Editing a Nanobody Against a DUF3572 Family Protein

The target is a DUF3572 family protein from Rhizobiaceae, numbered here, like the binder, sequentially along the chain shown: MNDNDRIGAEISRVMNDARNDNAPVQVNDLVAALALRFQLDALIIEQMIIDEATIGGIALEFGNRHN
Starting binder, a nanobody: QVQLVESGGGLVQAGDSLRLSCAASGRTDSIAAMAWFRQAPGKEREFVAAIMWRSGNTYYADSVRGRFTISKDNAKNTVNLRMNSLKSEDTAIYYCAAIDKRTTRGLYNPAGVSYWGQGTQVTVSS

Folding the sequences together gives this model.
Amino acid sequence: MNDNDRIGAEISRVMNDARNDNAPVQVNDLVAALALRFQLDALIIEQMIIDEATIGGIALEFGNRHN
Amino acid sequence: QVQLVESGGGLVQAGDSLRLSCAASGRTDSIAAMAWFRQAPGKEREFVAAIMWRSGNTYYADSVRGRFTISKDNAKNTVNLRMNSLKSEDTAIYYCAAIDKRTTRGLYNPAGVSYWGQGTQVTVSS
């Protein structure tokens, strides 16, 4: 399956947009969107987001908690 | 606050191996990555290796790829650096580093490090 490649590409696109906009990535929103789209564990997607942001120096926002 | 304590440095000969350890304590729940940086005499602190704390993915400087291995022990909150085939140019103070997930300067830049250890000396003689 190529889902990891497609998720990685989308995360990279979001990171590039955030860099260009000098704005943080809203982690909970992105995790929710990608988990639904790719039917993948939200924890795994969050790990991918944090990895990419840490490597690229992208600010992350974890937002309000409505747990 | 996160505290980092390095151990395992010493004097060895070229071709030898050495293992560094870094124990992390305190509030580690926000840590995205642990890394090793090193500073040789007269040089700036440079990236050596990193491990992403949750995913386990590893990254290496070109000068150490294939010779050094970074690993973690989640149960002990420790990060290890196994250094094989040591060369005289590996002589440096090695610093453990922790990178908070909210930090924005990237993995390879010392300015992106949130917490530093005190450093441990590695000296490689011929």
Every structure and every outcome below was computed by a model, and none has been tested at the bench.

1. The first variant was L107R. L107 sat in CDR3 of the binder, where its side chain lay against the target's T54 and I55 and its backbone hydrogen-bonded to the backbone of T54. Scoring L107R suggested much poorer predicted binding to the target, so the working design stayed as it was. The model could not place R107 with any certainty, so its new contacts are unknown. A likely reason is that a long, charged side chain suits the neighbourhood of I55 badly.

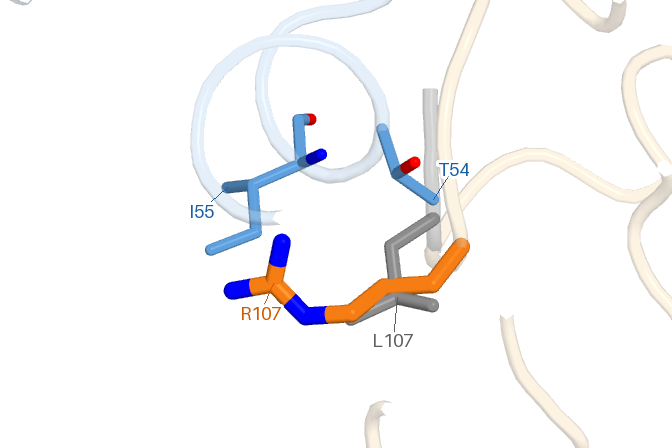
Close-up of L107R laid onto the earlier design's pose, with the old side chain in gray, the new one in orange and target residues T54 and I55 in blue. These views use one predicted model apiece and draw its polar contacts as dashes; the text counts only contacts that most of the models share.

2. Next came G106S, one position earlier in CDR3. G106 made only slight contact with the target's T54, I55, G56 and G57. Under G106S, the interface with the target was predicted to become far weaker, and the swap was dropped. No trustworthy position emerged for S106. Glycine has no side chain, so even serine's small one may have been too much bulk for this spot.

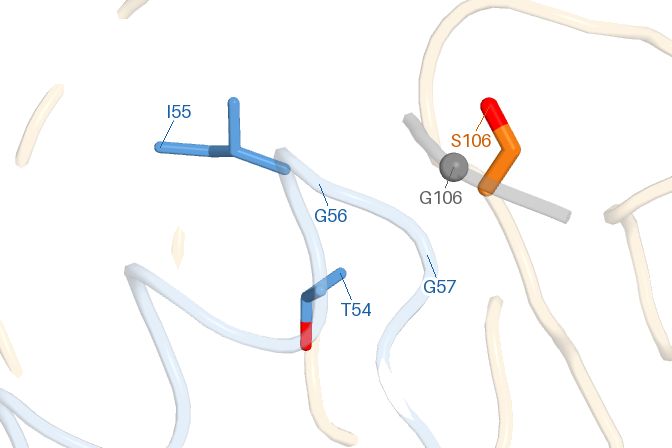
Close-up of G106S laid onto the earlier design's pose, with target residues T54, I55, G56 and G57.

3. The third variant, Y108L, replaced an aromatic residue in CDR3 with a smaller aliphatic one. Y108 had no lasting contact with the target. Y108L in the binder was expected to lower affinity for the target, by a plain margin, and Y108 was kept. The placement of L108 was too uncertain to read. The contacts do not explain this result, since the tyrosine had none to lose.

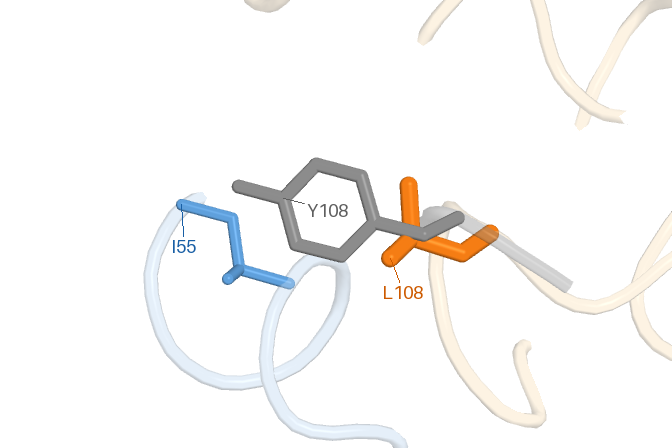
Close-up of Y108L, with target residue I55.

4. W53Q exchanged a large aromatic residue in CDR2 for a polar, uncharged one. W53, despite its size, held no stable contact with the target. The model said W53Q left the predicted interface with the target about as it was, and the working design did not change. Q53 made no stable contact either. With nothing touching the target before or after, a neutral result is unsurprising.

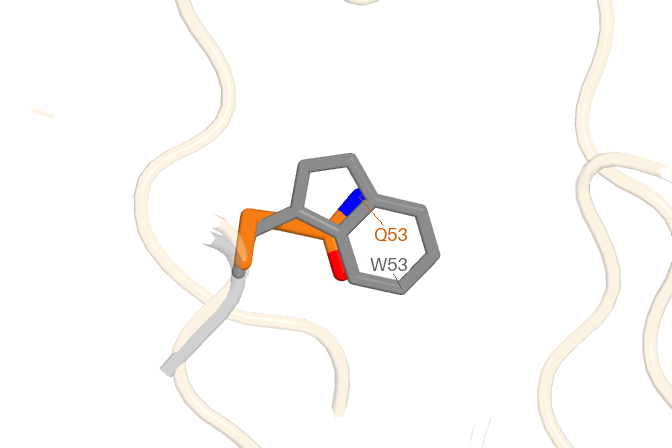
Close-up of W53Q, where no target residue lies close enough to be drawn.

5. K101L put a greasy side chain in place of a charged one in CDR3. K101 lay against the target's I50 and F62, both hydrophobic. Summary line: K101L and predicted binding to the target. Direction: upward, by a plain margin. L101 joined the working design. It touched the same two residues, I50 and F62, so the gain probably reflects the kind of contact: leucine suits hydrophobic neighbours better than lysine's charge does.

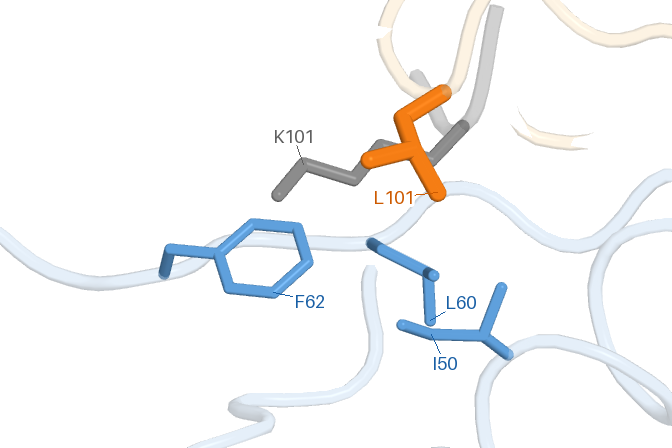
Close-up of K101L, with target residues I50, L60 and F62.

6. R54N turned to CDR2. R54 formed a salt bridge with the target's E46 and rested against I50. With R54N installed, the binder was predicted to prove inferior, by a plain margin, and R54 stayed. N54 only grazed Q47. Asparagine is shorter and uncharged, so it could not keep the salt bridge with E46, and that loss probably accounts for much of the drop.

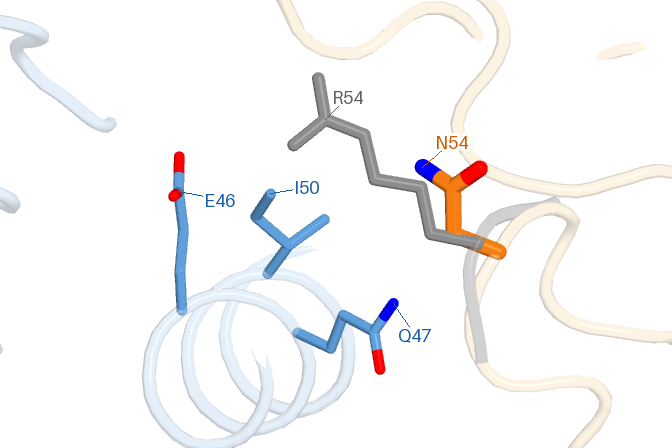
Close-up of R54N, with target residues E46, Q47 and I50.

7. S55Q changed the neighbouring CDR2 residue. S55 was small and hydrogen-bonded to the target's D51. Scoring S55Q suggested much poorer predicted binding to the target, and the serine was retained. The model gave no dependable position for Q55. Glutamine can also form hydrogen bonds, so polarity alone does not separate the two. Its greater size is the likelier problem.

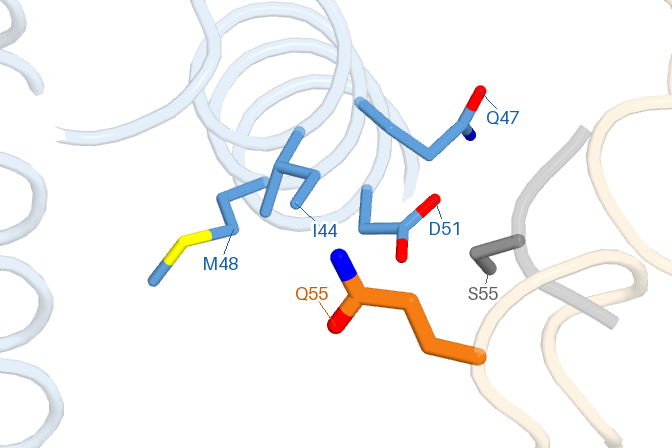
Close-up of S55Q, with target residues I44, Q47, M48 and D51.

8. I99L swapped one aliphatic residue for another at the start of CDR3. I99 made only glancing contact with the target's T54. Under I99L, the interface with the target was predicted to become neither stronger nor weaker, and I99 was kept. L99 touched T54 just as lightly. The two side chains have the same atoms in a different branching pattern, so a small change at a marginal contact probably had little to act on.

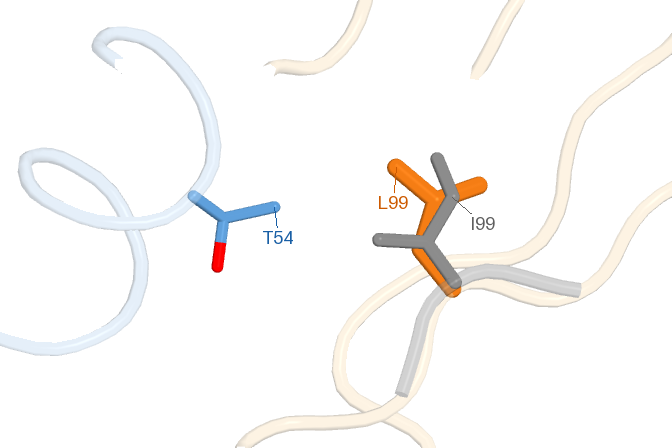
Close-up of I99L, with target residue T54.

9. L107M returned to position 107, still leucine in the working design. L107 lay against the target's T54 and I55, and its backbone now hydrogen-bonded to the backbone of both. L107M in the binder was expected to raise affinity for the target, by a plain margin, and M107 was carried forward. M107 covered the same two residues, though only the backbone bond to T54 remained. The listed contacts therefore do not explain the gain. Methionine's more flexible side chain may have fitted better, but that is a guess.

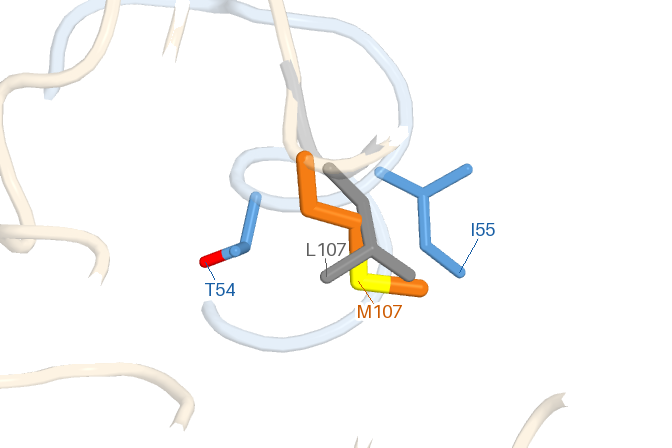
Close-up of L107M, with target residues T54 and I55.

10. This variant joined four swaps, R54Y/L101S/R105H/N109D. R54 held its salt bridge with the target's E46 and touched I50. L101 lay on I50 and F62, R105 brushed G57, and N109 had no stable contact. The model said R54Y/L101S/R105H/N109D strengthened the predicted interface with the target, by a plain margin, and all four entered the working design. Y54 lay against Q47 and hydrogen-bonded to it through its own backbone. S101 rested on L60, with a backbone-to-backbone hydrogen bond there. H105 lightly touched T54 and G57, while D109 touched nothing steadily. Elsewhere, T103 gained a backbone bond with A59 and M107 regained one with I55. The added backbone bonds may have outweighed the lost salt bridge, but the swaps came together and the credit cannot be divided.

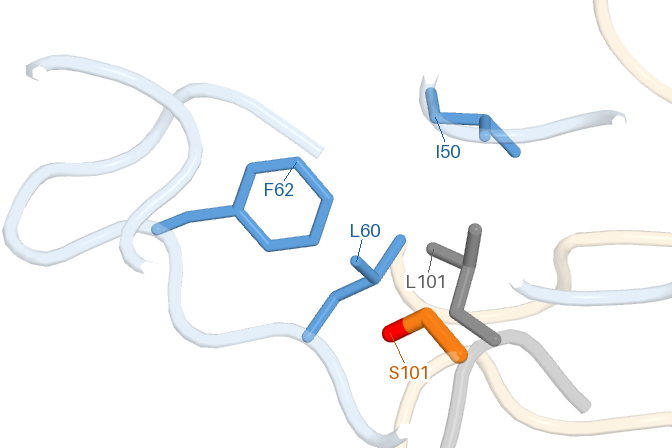
Close-up of L101S, with target residues I50, L60 and F62.

11. S101E tested the new serine in CDR3. S101 rested on the target's L60 and shared a backbone-to-backbone hydrogen bond with it. Summary line: S101E and predicted binding to the target. Direction: downward, by a plain margin. S101 stayed. E101 kept the backbone bond, shifted its side chain onto F62 and formed a salt bridge with R65. That new charge pair evidently did not pay for itself in the model, perhaps because a charged group sits poorly beside F62.

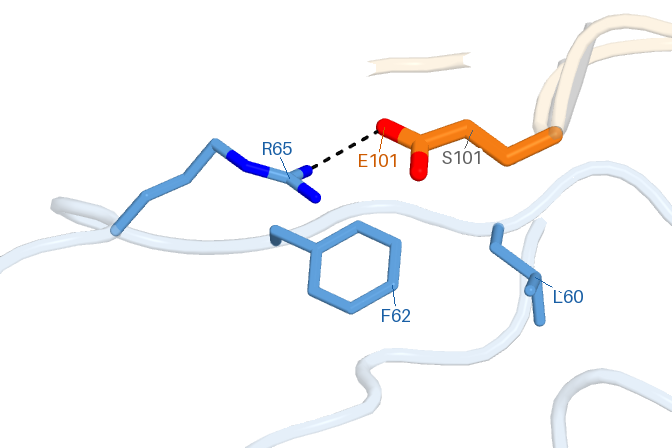
Close-up of S101E, with target residues L60, F62 and R65.

12. Here four swaps were made at once, A32G/Y54E/S55N/Y108L. A32, in CDR1, lay against the target's T54. Y54 covered Q47 and bonded to it through its backbone, S55 touched Q47 and hydrogen-bonded to D51, and Y108 brushed I55. With A32G/Y54E/S55N/Y108L installed, the binder was predicted to prove far inferior, and none was kept. None of the four new residues could be placed reliably. E54 would bring negative charge towards the acidic E46 and D51, a plausible handicap, though the group cannot be separated.

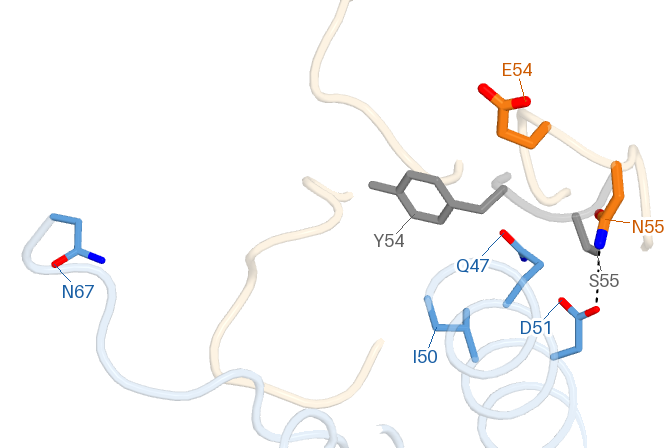
Close-up of S55N and Y54E, with target residues Q47, I50, D51 and N67.

13. The next variant was A32S/Y54N/N57P/M107L. A32 lay on the target's T54, Y54 covered Q47 and held its backbone bond, and N57, in CDR2, hydrogen-bonded to D51. M107 lay on T54 and I55, with backbone bonds to both. Scoring A32S/Y54N/N57P/M107L suggested much poorer predicted binding to the target, and the working design stood. The new residues had no dependable positions. Proline's side chain cannot form hydrogen bonds, so P57 could not replace asparagine's polar group near D51. How much that mattered among four swaps is unknown.

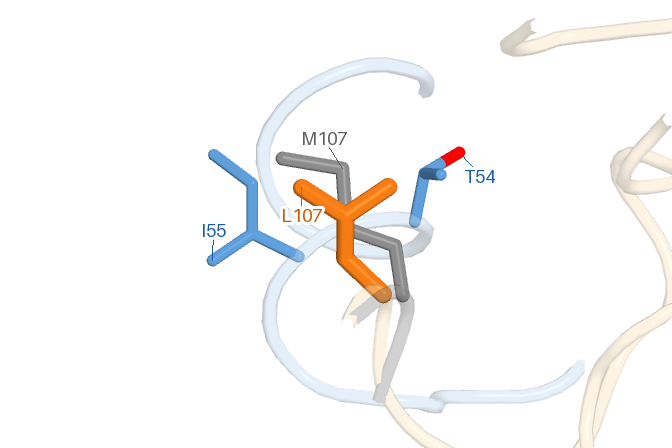
Close-up of M107L, with target residues T54 and I55.

14. Y54P/S55T/R102N/Y108F followed. Y54 covered the target's Q47 and bonded to it through its backbone, and S55 touched Q47 and hydrogen-bonded to D51. In CDR3, R102 skimmed A59 and L60, and Y108 skimmed I55. Under Y54P/S55T/R102N/Y108F, the interface with the target was predicted to become far weaker, and all four swaps were dropped. Again the new contacts could not be read. Proline gives up tyrosine's aromatic ring and stiffens the backbone, which may have hurt at position 54, but the other swaps could share the blame.

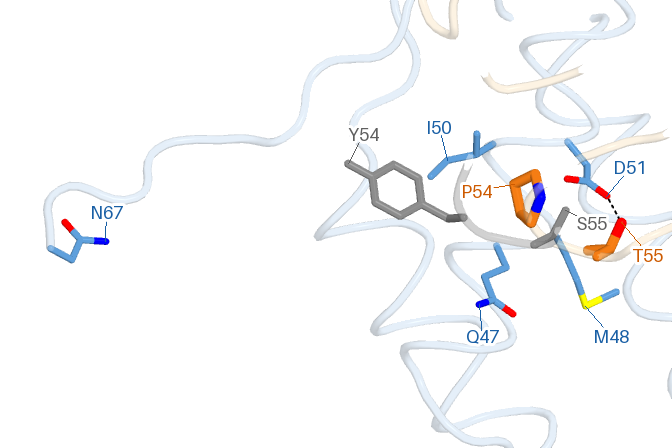
Close-up of Y54P and S55T, with target residues Q47, M48, I50, D51 and N67.

15. D29I/S55T/Y59K/Y108L spread its changes over all three loops. D29, in CDR1, lightly touched the target's N67. S55 touched Q47 and hydrogen-bonded to D51, Y59 in CDR2 lay against I55, and Y108 brushed I55. D29I/S55T/Y59K/Y108L in the binder was expected to lower affinity for the target by a large margin, and the working design was unchanged. No new residue had a trustworthy position. K59 would set a charge where an aromatic ring had met I55, one probable cost among several.

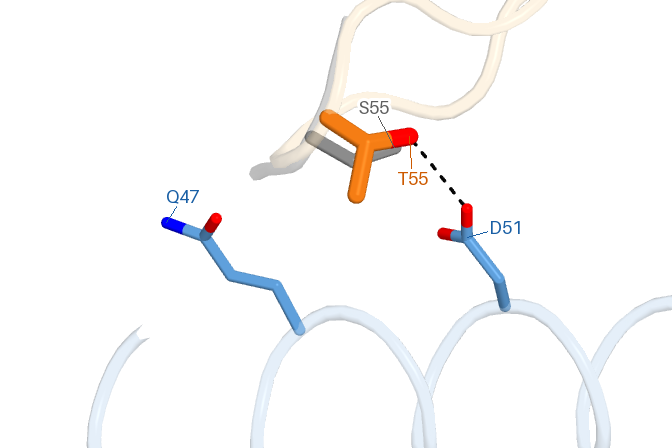
Close-up of S55T, with target residues Q47 and D51.

16. The last variant was D29N/S55R/I99V/S101G. D29 lightly touched the target's N67, S55 touched Q47 and hydrogen-bonded to D51, I99 skimmed T54, and S101 rested on L60 with its backbone bond. The model said D29N/S55R/I99V/S101G greatly weakened the predicted interface with the target, and it was not adopted. This time the new contacts were legible. R55 formed a salt bridge with D51 and lay along Q47, M48 and D51. V99, T103 and Y108 gained contact with T54, T54 and I55 respectively. Against that, N29 lost its touch on N67, G101 only grazed T54 and L60, and the hydrogen bonds from Y54 to Q47, N57 to D51, S101 to L60 and T103 to A59 all disappeared. The lost bonds probably outweighed the new salt bridge.

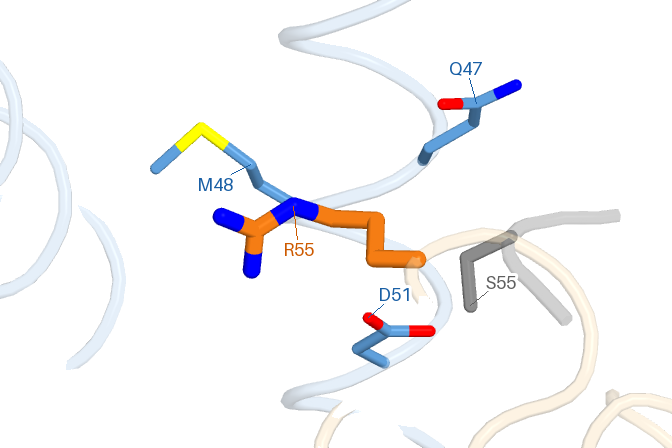
Close-up of S55R, with target residues Q47, M48 and D51.

The best design overall was the one reached with variant 10, carrying R54Y, K101S, R105H, L107M and N109D relative to the start. It was predicted to be a far better binder than the starting nanobody, with moderate confidence in its modelled interface.
Final binder: QVQLVESGGGLVQAGDSLRLSCAASGRTDSIAAMAWFRQAPGKEREFVAAIMWYSGNTYYADSVRGRFTISKDNAKNTVNLRMNSLKSEDTAIYYCAAIDSRTTHGMYDPAGVSYWGQGTQVTVSS

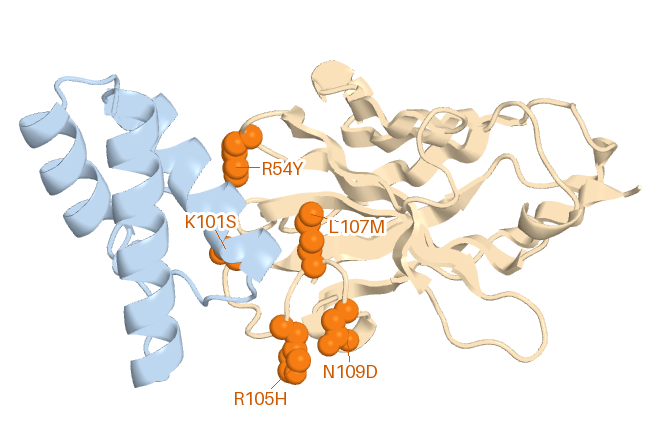
The whole final complex, with the target in pale blue, the binder in pale orange and the side chains that differ from the start as orange spheres.

What this target wants from a binder

The predictions favor a binder that covers T54 and I55 with uncharged side chains. Position 107 carries much of this: methionine did better than leucine, and arginine did badly. A32, M52 and Y59 border the same patch. Changes at 32 and 59 appeared only in failing groups, so their own weight is uncertain, and M52 was never varied.

Near D51, the predictions favor small, polar S55. Glutamine failed there alone, and asparagine, threonine and arginine failed in company. N57 also bonds to D51, but its one replacement, proline, came within a group.

Position 54 should meet Q47. Tyrosine arrived in a successful group, asparagine lost to arginine on its own, and glutamate, asparagine and proline appeared in groups that failed against tyrosine.

At 101, uncharged side chains were favored: leucine beat lysine, serine came in with a successful group, and glutamate lost to serine. Glycine failed only in company. G106 is best left bare, and Y108 left alone, although its contacts do not show why.

The main thing to avoid is trading a settled set of hydrogen bonds for one new charge pair. E101 and R55 each gained a salt bridge, and both variants were still predicted to bind less well, though R55 had three other swaps beside it.